# Antibody variants against a putative membrane protein from Microvirga

The antibody Fv studied here covers a surface of helices, strands and loops on a putative membrane protein from Microvirga. The patch is rich in tyrosine, alanine, glycine and proline, with few charged side chains.

Target sequence: MTDRSLRLGRISLAACLALLAASAQALGQSHPMTLRMACAQARALVATQGAIVLSTSPFTYDRYVGAYGYCALGEIATPAWVPTADVAECPVGYRCLGRNVPSRN

Starting design: VH: EVQLVQSGAEVKKPGASVKVSCKASGYTFTDYEMHWVRQAPGQGLEWIGYIFPKNGKTTYRRKFQGRVTMTADTSTSTVYMELSSLRSEDTAVYYCARLLFFFGLDPDDYWGQGTLVTVSS VL: DVQVTQSPSSLSASVGDRVTITCRSSQSLQYSPGIYLLSWYLHKPGKAPQLLIYEGSNRASGVPDRFSGSGSGTDFTLTISSLQPEDFATYYCQQYYTPPITFGQGTKVEIK

The predicted pose of the binder on its target:
Amino acid sequence: MTDRSLRLGRISLAACLALLAASAQALGQSHPMTLRMACAQARALVATQGAIVLSTSPFTYDRYVGAYGYCALGEIATPAWVPTADVAECPVGYRCLGRNVPSRN
Amino acid sequence: EVQLVQSGAEVKKPGASVKVSCKASGYTFTDYEMHWVRQAPGQGLEWIGYIFPKNGKTTYRRKFQGRVTMTADTSTSTVYMELSSLRSEDTAVYYCARLLFFFGLDPDDYWGQGTLVTVSS
Amino acid sequence: DVQVTQSPSSLSASVGDRVTITCRSSQSLQYSPGIYLLSWYLHKPGKAPQLLIYEGSNRASGVPDRFSGSGSGTDFTLTISSLQPEDFATYYCQQYYTPPITFGQGTKVEIK
């Protein structure tokens, strides 16, 4: 209530928070959200798209691939999982990680 | 029905090259990697590498790096594996395979019939 | 690279016997609890390899119930509960956790 004093152009704190939340949700929700889907749906989505960016929380996301070939030269396909509505560790495919140390046989 | 049909047997001399073909049908060719596996007489299965037809990416086992080249022709749904500088120990049956990936929708893998390559002096 | 090693390299058994084959990986193949990126294949001369087990314990399509896979982490077992005449073959474990894909050296199951 104190912020509604005489400063021109200021919106209420509640309105600002609502606008920021809506903007963040619109920006952060452009990728399919794994927490809103069953593990089977998330797995099928990666398999059918081949490579896809998935949101794993309102603020976290990563790229997941269903085949080794979707990783760039110099990357290694590393098994990855995501939380889903019904499974905390749903196996959805691979992440493509760069090498930090030369691989050894 | 998924089918992988390979080219016929080859007889080569040491130092030559061989190019084996694998024609795929019954699925979307560009959506799956094609792997190559061989078995020399009296030996186990040995993975050679893969090609991903969608983008042409290849990964080869280190011992074949520099001697193997895999290519894909998307217009004919055909993968080729070329092995150069052949030696007698390269005598083997060579298979192309669409291997089961954990993350695929189809829980089966599929193999070609095999191509015998004989390297003899 | 991930290596997988089988034991034994060969065995002799009679029809109806219970057969076990082990596979050890140089690193964990665990993807998530209960899911391991290890397969088992059956291979007969003149035929392409046949997938038996994937993800450590799942039977592939059309594979009889007498085949089962078990194990965790680095140690895996293929069990044939009652050996049939068509089961005399060479068996391979295969890891697909990361390239290069590697096979065990094989276990030949022979008729006693």

None of these antibodies has been made or tested, and all structures and binding effects are computed. Numbering is sequential along each chain, and antibody residues are marked VH or VL. Each candidate is compared with its parent, the best design so far.

## VH F103Y / VL Y31F

Does VH F103Y with VL Y31F make binding tighter, looser or the same?

Result: About the same, by prediction. In CDR-H3, VH Phe103 lies against target Gly66 and Val92 to Tyr94, whereas tyrosine meets target Arg43. In CDR-L1, VL Phe31 lacks the hydroxyl for tyrosine's hydrogen bonds to the target backbone. It still touches target Pro79 and Pro91, and its own backbone bonds to target Trp81. Gains and losses may cancel, and the parent stays.

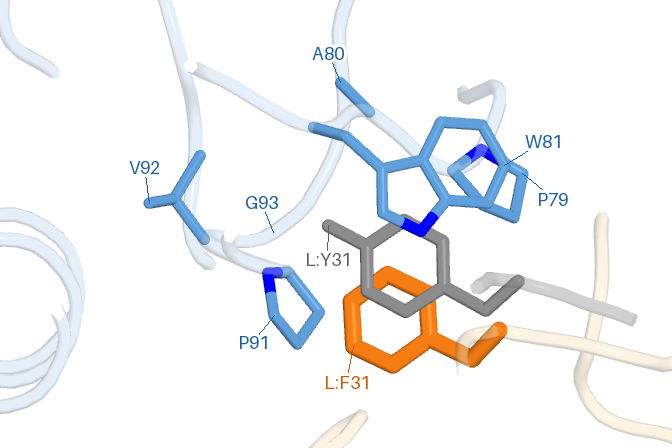
VL Y31F, with the old side chain gray, the new one orange, and target residues including Pro79, Trp81 and Pro91 blue. Throughout, dashed lines are the polar contacts of just the one model drawn; the text goes by what most predictions agree on, which may be fewer bonds.

## VH E33M

Is VH E33M any cause for concern about binding?

Result: Yes, binding is predicted to worsen greatly. VH Glu33, in CDR-H1, touches target Ala67 and Tyr68 and hydrogen-bonds to the backbone of target Tyr68 and Gly69. Methionine is a poor acceptor and probably cannot replace those bonds. The candidate has no reliable modelled pose and is dropped.

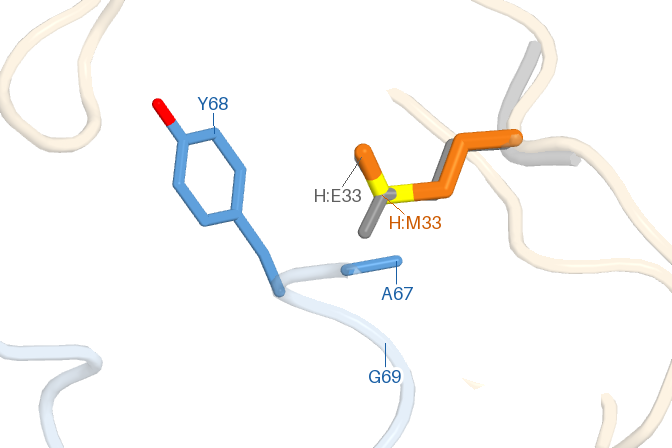
VH E33M beside target Ala67, Tyr68 and Gly69.

## VH K57Q / VL Y31F

Is binding enhanced by VH K57Q with VL Y31F?

Result: No, predicted binding is essentially unaltered. In CDR-H2, VH Lys57 contacts target Gly69 and Cys71, while glutamine contacts target Ala72. VL Phe31 again loses the tyrosine's hydrogen bonds but keeps its ring against target Pro79 and Pro91, suggesting that the ring matters more than the hydroxyl. Neither mutation is kept.

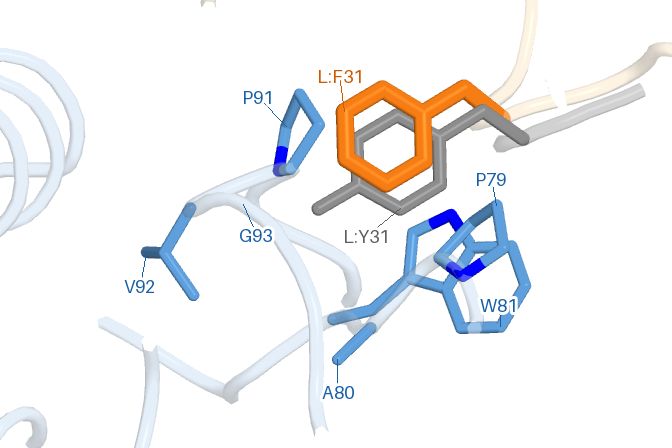
VL Y31F among target Pro79, Ala80, Pro91 and Gly93.

## VL Y31E/P99Y

What is the verdict on VL Y31E/P99Y: tighter, looser or the same?

Result: Much looser in the prediction, with no dependable pose. Glutamate puts a charge where the VL Tyr31 ring meets the target prolines. In CDR-L3, tyrosine adds bulk where VL Pro99 rests against target Tyr68. Either mutation or both could be responsible, and the parent stands.

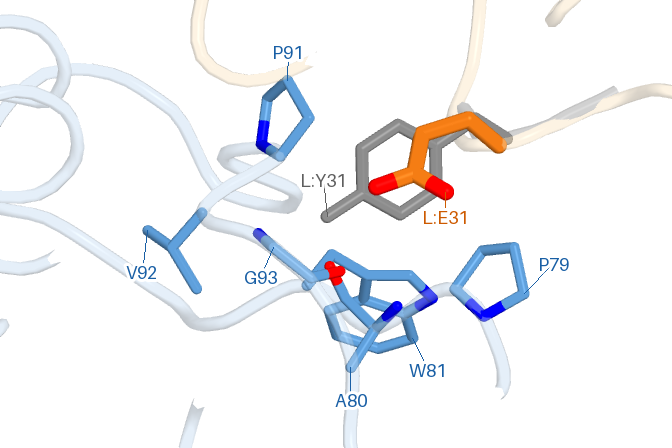
VL Y31E laid onto the parent's pose, near target Pro79, Ala80 and Pro91.

## VL Q30R

Should we worry about what VL Q30R does to binding?

Result: No, it is expected to enhance binding. VL Gln30, in CDR-L1, has no consistent contact with the target, but the longer, positively charged arginine forms a salt bridge with target Glu89. VL Ser32 and Pro33 also gain contact with that glutamate. The charge pair plausibly explains the gain, although VH Phe102 also moves from target Arg43 and Pro91 to Gly66. This candidate becomes the parent.

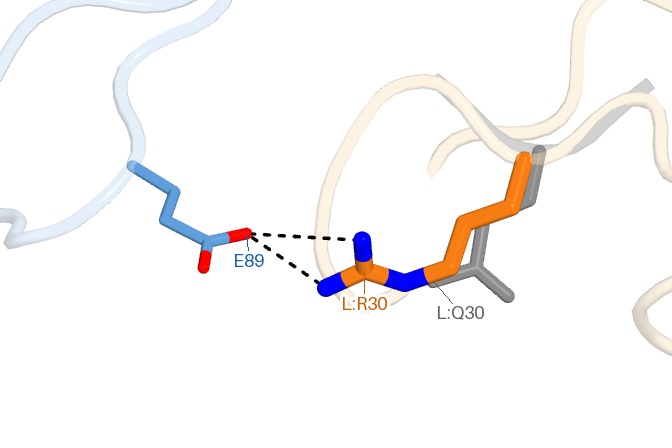
VL Q30R and target Glu89.

## VH F52I / VL I101M

Does VH F52I with VL I101M enhance binding?

Result: No, predicted binding is sharply diminished, and the complex cannot be modelled with confidence. In the parent, VH Phe52 of CDR-H2 covers target Gly69 and Tyr70, and VL Ile101 of CDR-L3 touches target Tyr68. A branched isoleucine may cover glycine less well than a flat ring does, but this pair cannot separate that effect from the methionine's. Both are set aside.

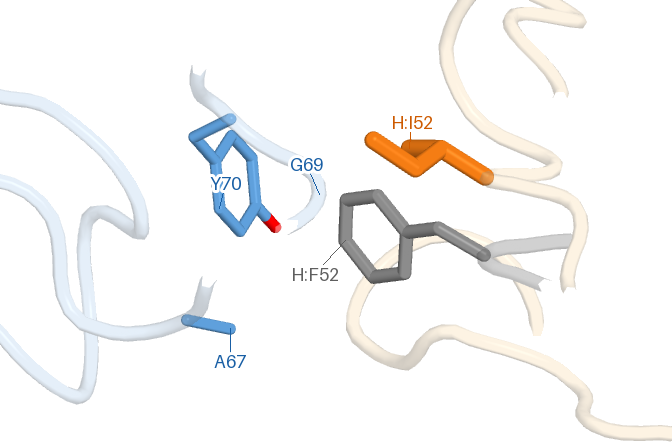
VH F52I beside target Ala67, Gly69 and Tyr70.

## VH K57R

Tighter, looser or the same with VH K57R?

Result: About the same, as computed. Arginine keeps the lysine's charge and its contact with target Gly69, reaches target Ala72 and hydrogen-bonds to the backbone of target Cys71. Meanwhile VH Phe101 loses target Tyr68 and VH Phe102 loses target Gly66, perhaps offsetting the gain. The parent is retained.

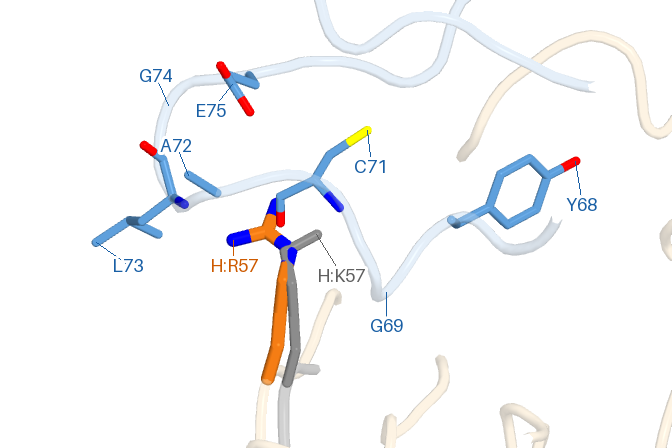
VH K57R near target Gly69, Cys71 and Ala72.

## VH F103H / VL P33L

Is VH F103H with VL P33L a concern for binding?

Result: No, binding is predicted to improve. In the parent, VH Phe103 touches target Arg43 and Val92, with its backbone bonded to that arginine. The smaller, more polar histidine sits against target Ala47, Gly66 and Val92. VL Pro33 only touches target Glu89, whereas leucine hydrogen-bonds to it through the backbone, possibly using the amide hydrogen that proline lacks. Neither mutation can be credited alone, and both pass into the new parent.

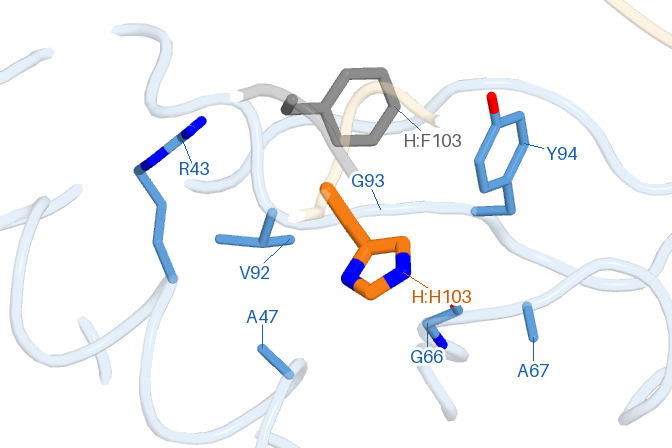
VH F103H among target Arg43, Ala47, Gly66 and Val92.

## VL L37F

Is binding enhanced by VL L37F?

Result: No, it is greatly diminished in the model. VL Leu37, in CDR-L1, touches target Pro79. Phenylalanine keeps that contact and adds target Tyr94, which also gains a bond to the VL Tyr96 backbone, while VH Phe52 loses target Ala67. These contacts do not explain so large a drop. Leucine stays.

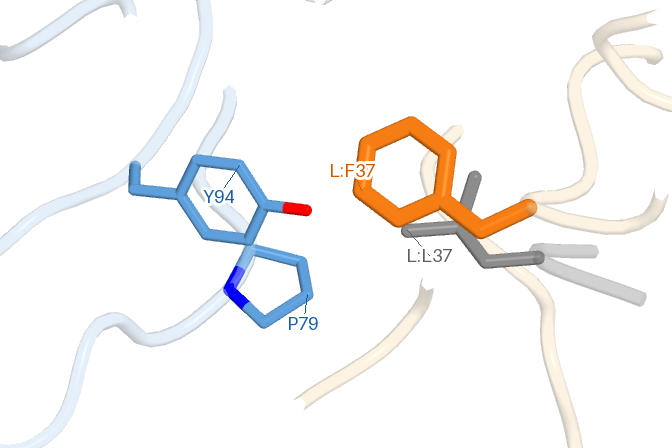
VL L37F with target Pro79 and Tyr94.

## VH E33Q

What is the verdict on VH E33Q: tighter, looser or the same?

Result: Far looser, by prediction, and without a trustworthy pose. Glutamine has nearly the shape of glutamate but no charge. The backbone at target Tyr68 and Gly69 therefore seems to need a carboxylate as its partner, which would also account for the methionine result. The parent keeps VH Glu33.

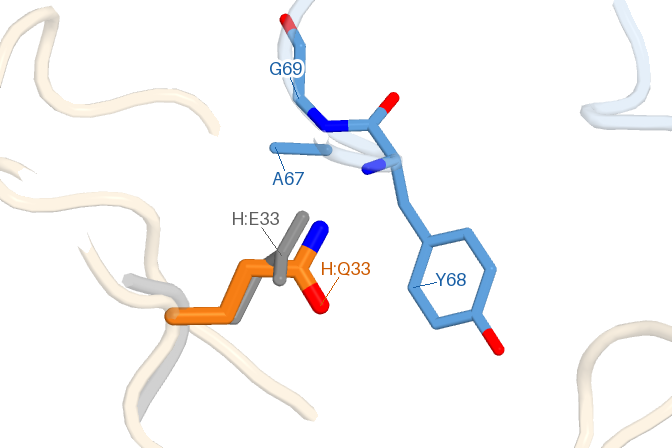
VH E33Q laid onto the parent's pose, beside target Ala67, Tyr68 and Gly69.

## VL S32H

Should we worry about what VL S32H does to binding?

Result: Yes, much weaker binding is predicted. VL Ser32, in CDR-L1, fits against target Trp81 and Glu89. Histidine trades target Trp81 for Pro91 and bonds to the target Glu89 backbone, but VL Leu33 loses its own bond to that residue. The larger side chain may unsettle the loop, so serine is retained.

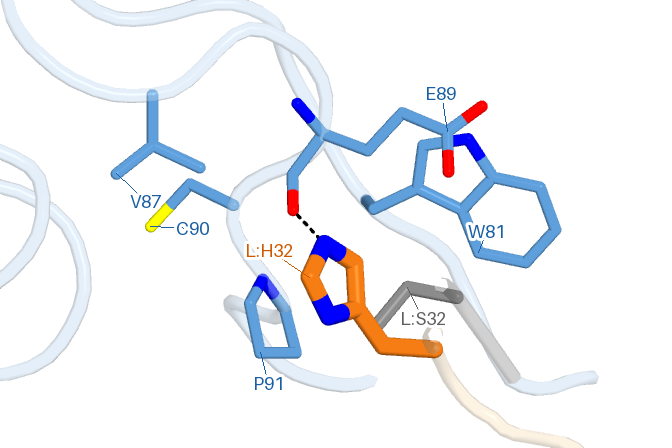
VL S32H near target Trp81, Glu89 and Pro91.

## VH E33R

Does VH E33R enhance binding?

Result: No, computed binding is severely diminished, and no convincing pose emerges. Arginine is longer than glutamate, opposite in charge and a hydrogen-bond donor. It is probably a poor partner for the backbone amides of target Tyr68 and Gly69. The parent is unchanged.

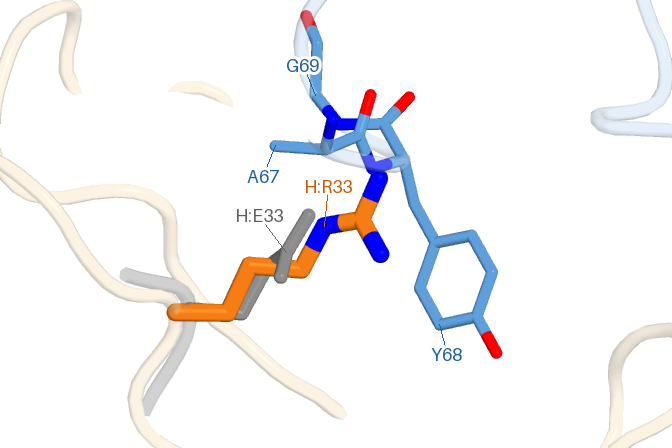
VH E33R laid onto the parent's pose, with target Ala67, Tyr68 and Gly69.

## VL I101F

Does VL I101F leave binding tighter, looser or the same?

Result: Much the same in the prediction. Phenylalanine contacts target Tyr68, as isoleucine does. VH Phe102 gains target Gly66, but other contacts lapse, including the bond from VL Thr98 to the backbone of target Ala77. The ring appears tolerated without benefit and is not carried forward.

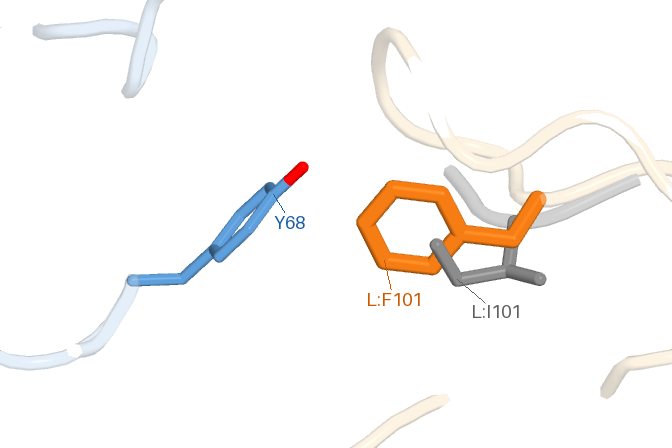
VL I101F and target Tyr68.

## VH F101I

Is VH F101I any cause for concern about binding?

Result: No, it is expected to strengthen binding. At this CDR-H3 position, isoleucine keeps the phenylalanine's contacts with target Gly66, Ala67, Tyr68 and Tyr94, and its backbone gains a hydrogen bond to target Tyr94. Next door, VH Phe102 picks up target Val46 and Ala47. The smaller side chain may let the loop settle better, outweighing losses such as the bond from VL Tyr31 to target Ala80. This candidate becomes the parent.

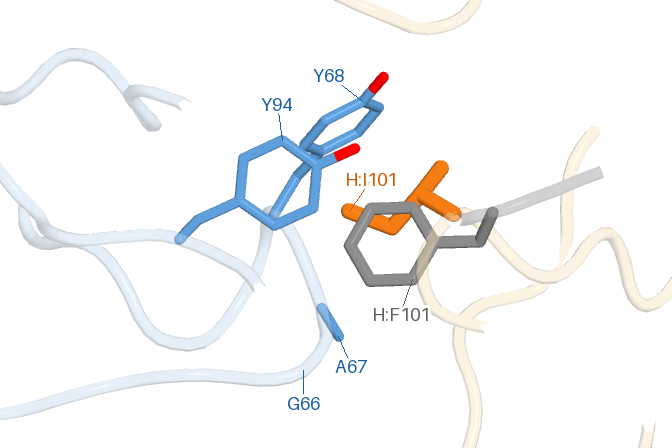
VH F101I among target Gly66, Ala67, Tyr68 and Tyr94.

## VH F52T

Is binding enhanced by VH F52T?

Result: No, predicted binding falls steeply, and the pose is uncertain. Small, polar threonine probably cannot cover target Gly69 and Tyr70 as VH Phe52 does. Losing this ring could likewise explain the earlier pair containing VH F52I. The mutation is discarded.

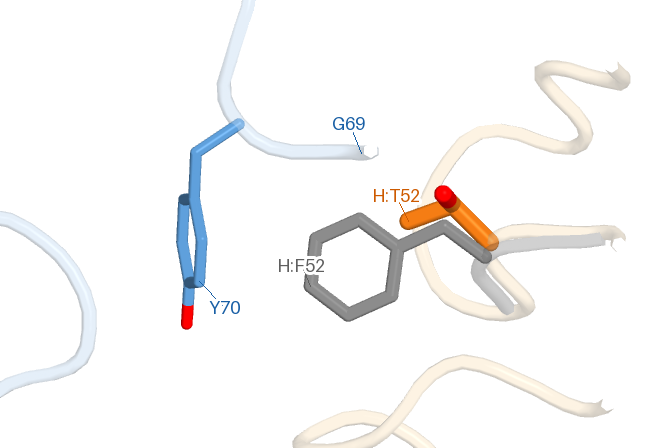
VH F52T laid onto the parent's pose, beside target Gly69 and Tyr70.

## VH F101I/F103H with VL Q30R/P33L

The best design overall carries VH F101I/F103H and VL Q30R/P33L. Its predicted binding is far better than that of the starting design, and its interface is modelled with confidence.

Final design: VH: EVQLVQSGAEVKKPGASVKVSCKASGYTFTDYEMHWVRQAPGQGLEWIGYIFPKNGKTTYRRKFQGRVTMTADTSTSTVYMELSSLRSEDTAVYYCARLLIFHGLDPDDYWGQGTLVTVSS VL: DVQVTQSPSSLSASVGDRVTITCRSSQSLRYSLGIYLLSWYLHKPGKAPQLLIYEGSNRASGVPDRFSGSGSGTDFTLTISSLQPEDFATYYCQQYYTPPITFGQGTKVEIK

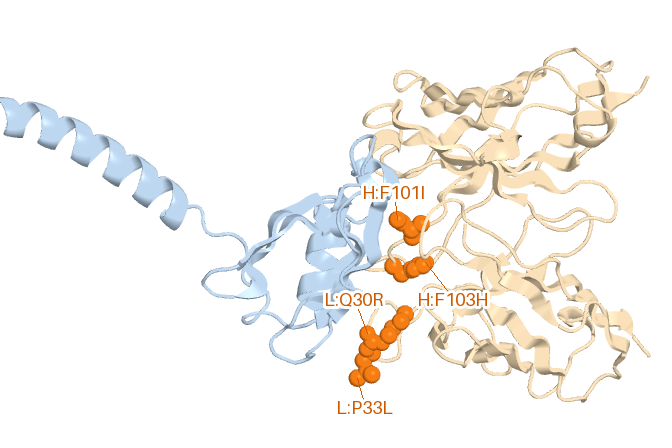
The whole final complex, with the target pale blue, the antibody pale orange and the side chains that differ from the start as orange spheres.

## What this target wants from a binder

Around target Tyr68, Gly69 and Tyr70, the predictions favor a carboxylate at VH 33 to bond with the backbone and an aromatic ring at VH 52. VH His35, VH Tyr50, VL Pro99 and VL Ile101 help enclose target Tyr68. In CDR-H3, isoleucine is preferred to phenylalanine at VH 101, while the nonpolar VH Phe102 and Leu105 cover the helix around target Ala47.

At the charged sites, the predictions favor VL Arg30 opposite target Glu89, and VL Glu55 pairs with target Arg43. VH His103 and VL Leu33 are supported only as a pair. Against target Pro79 and Pro91, either tyrosine or phenylalanine appears to serve at VL 31. VH 57 and VL 101 also allow some variation.

The predictions argue against methionine, glutamine or arginine at VH 33, removing the ring at VH 52, and combining VL Y31E/P99Y. They also favor VL Ser32 over histidine and VL Leu37 over phenylalanine, even though the larger residues make new contacts.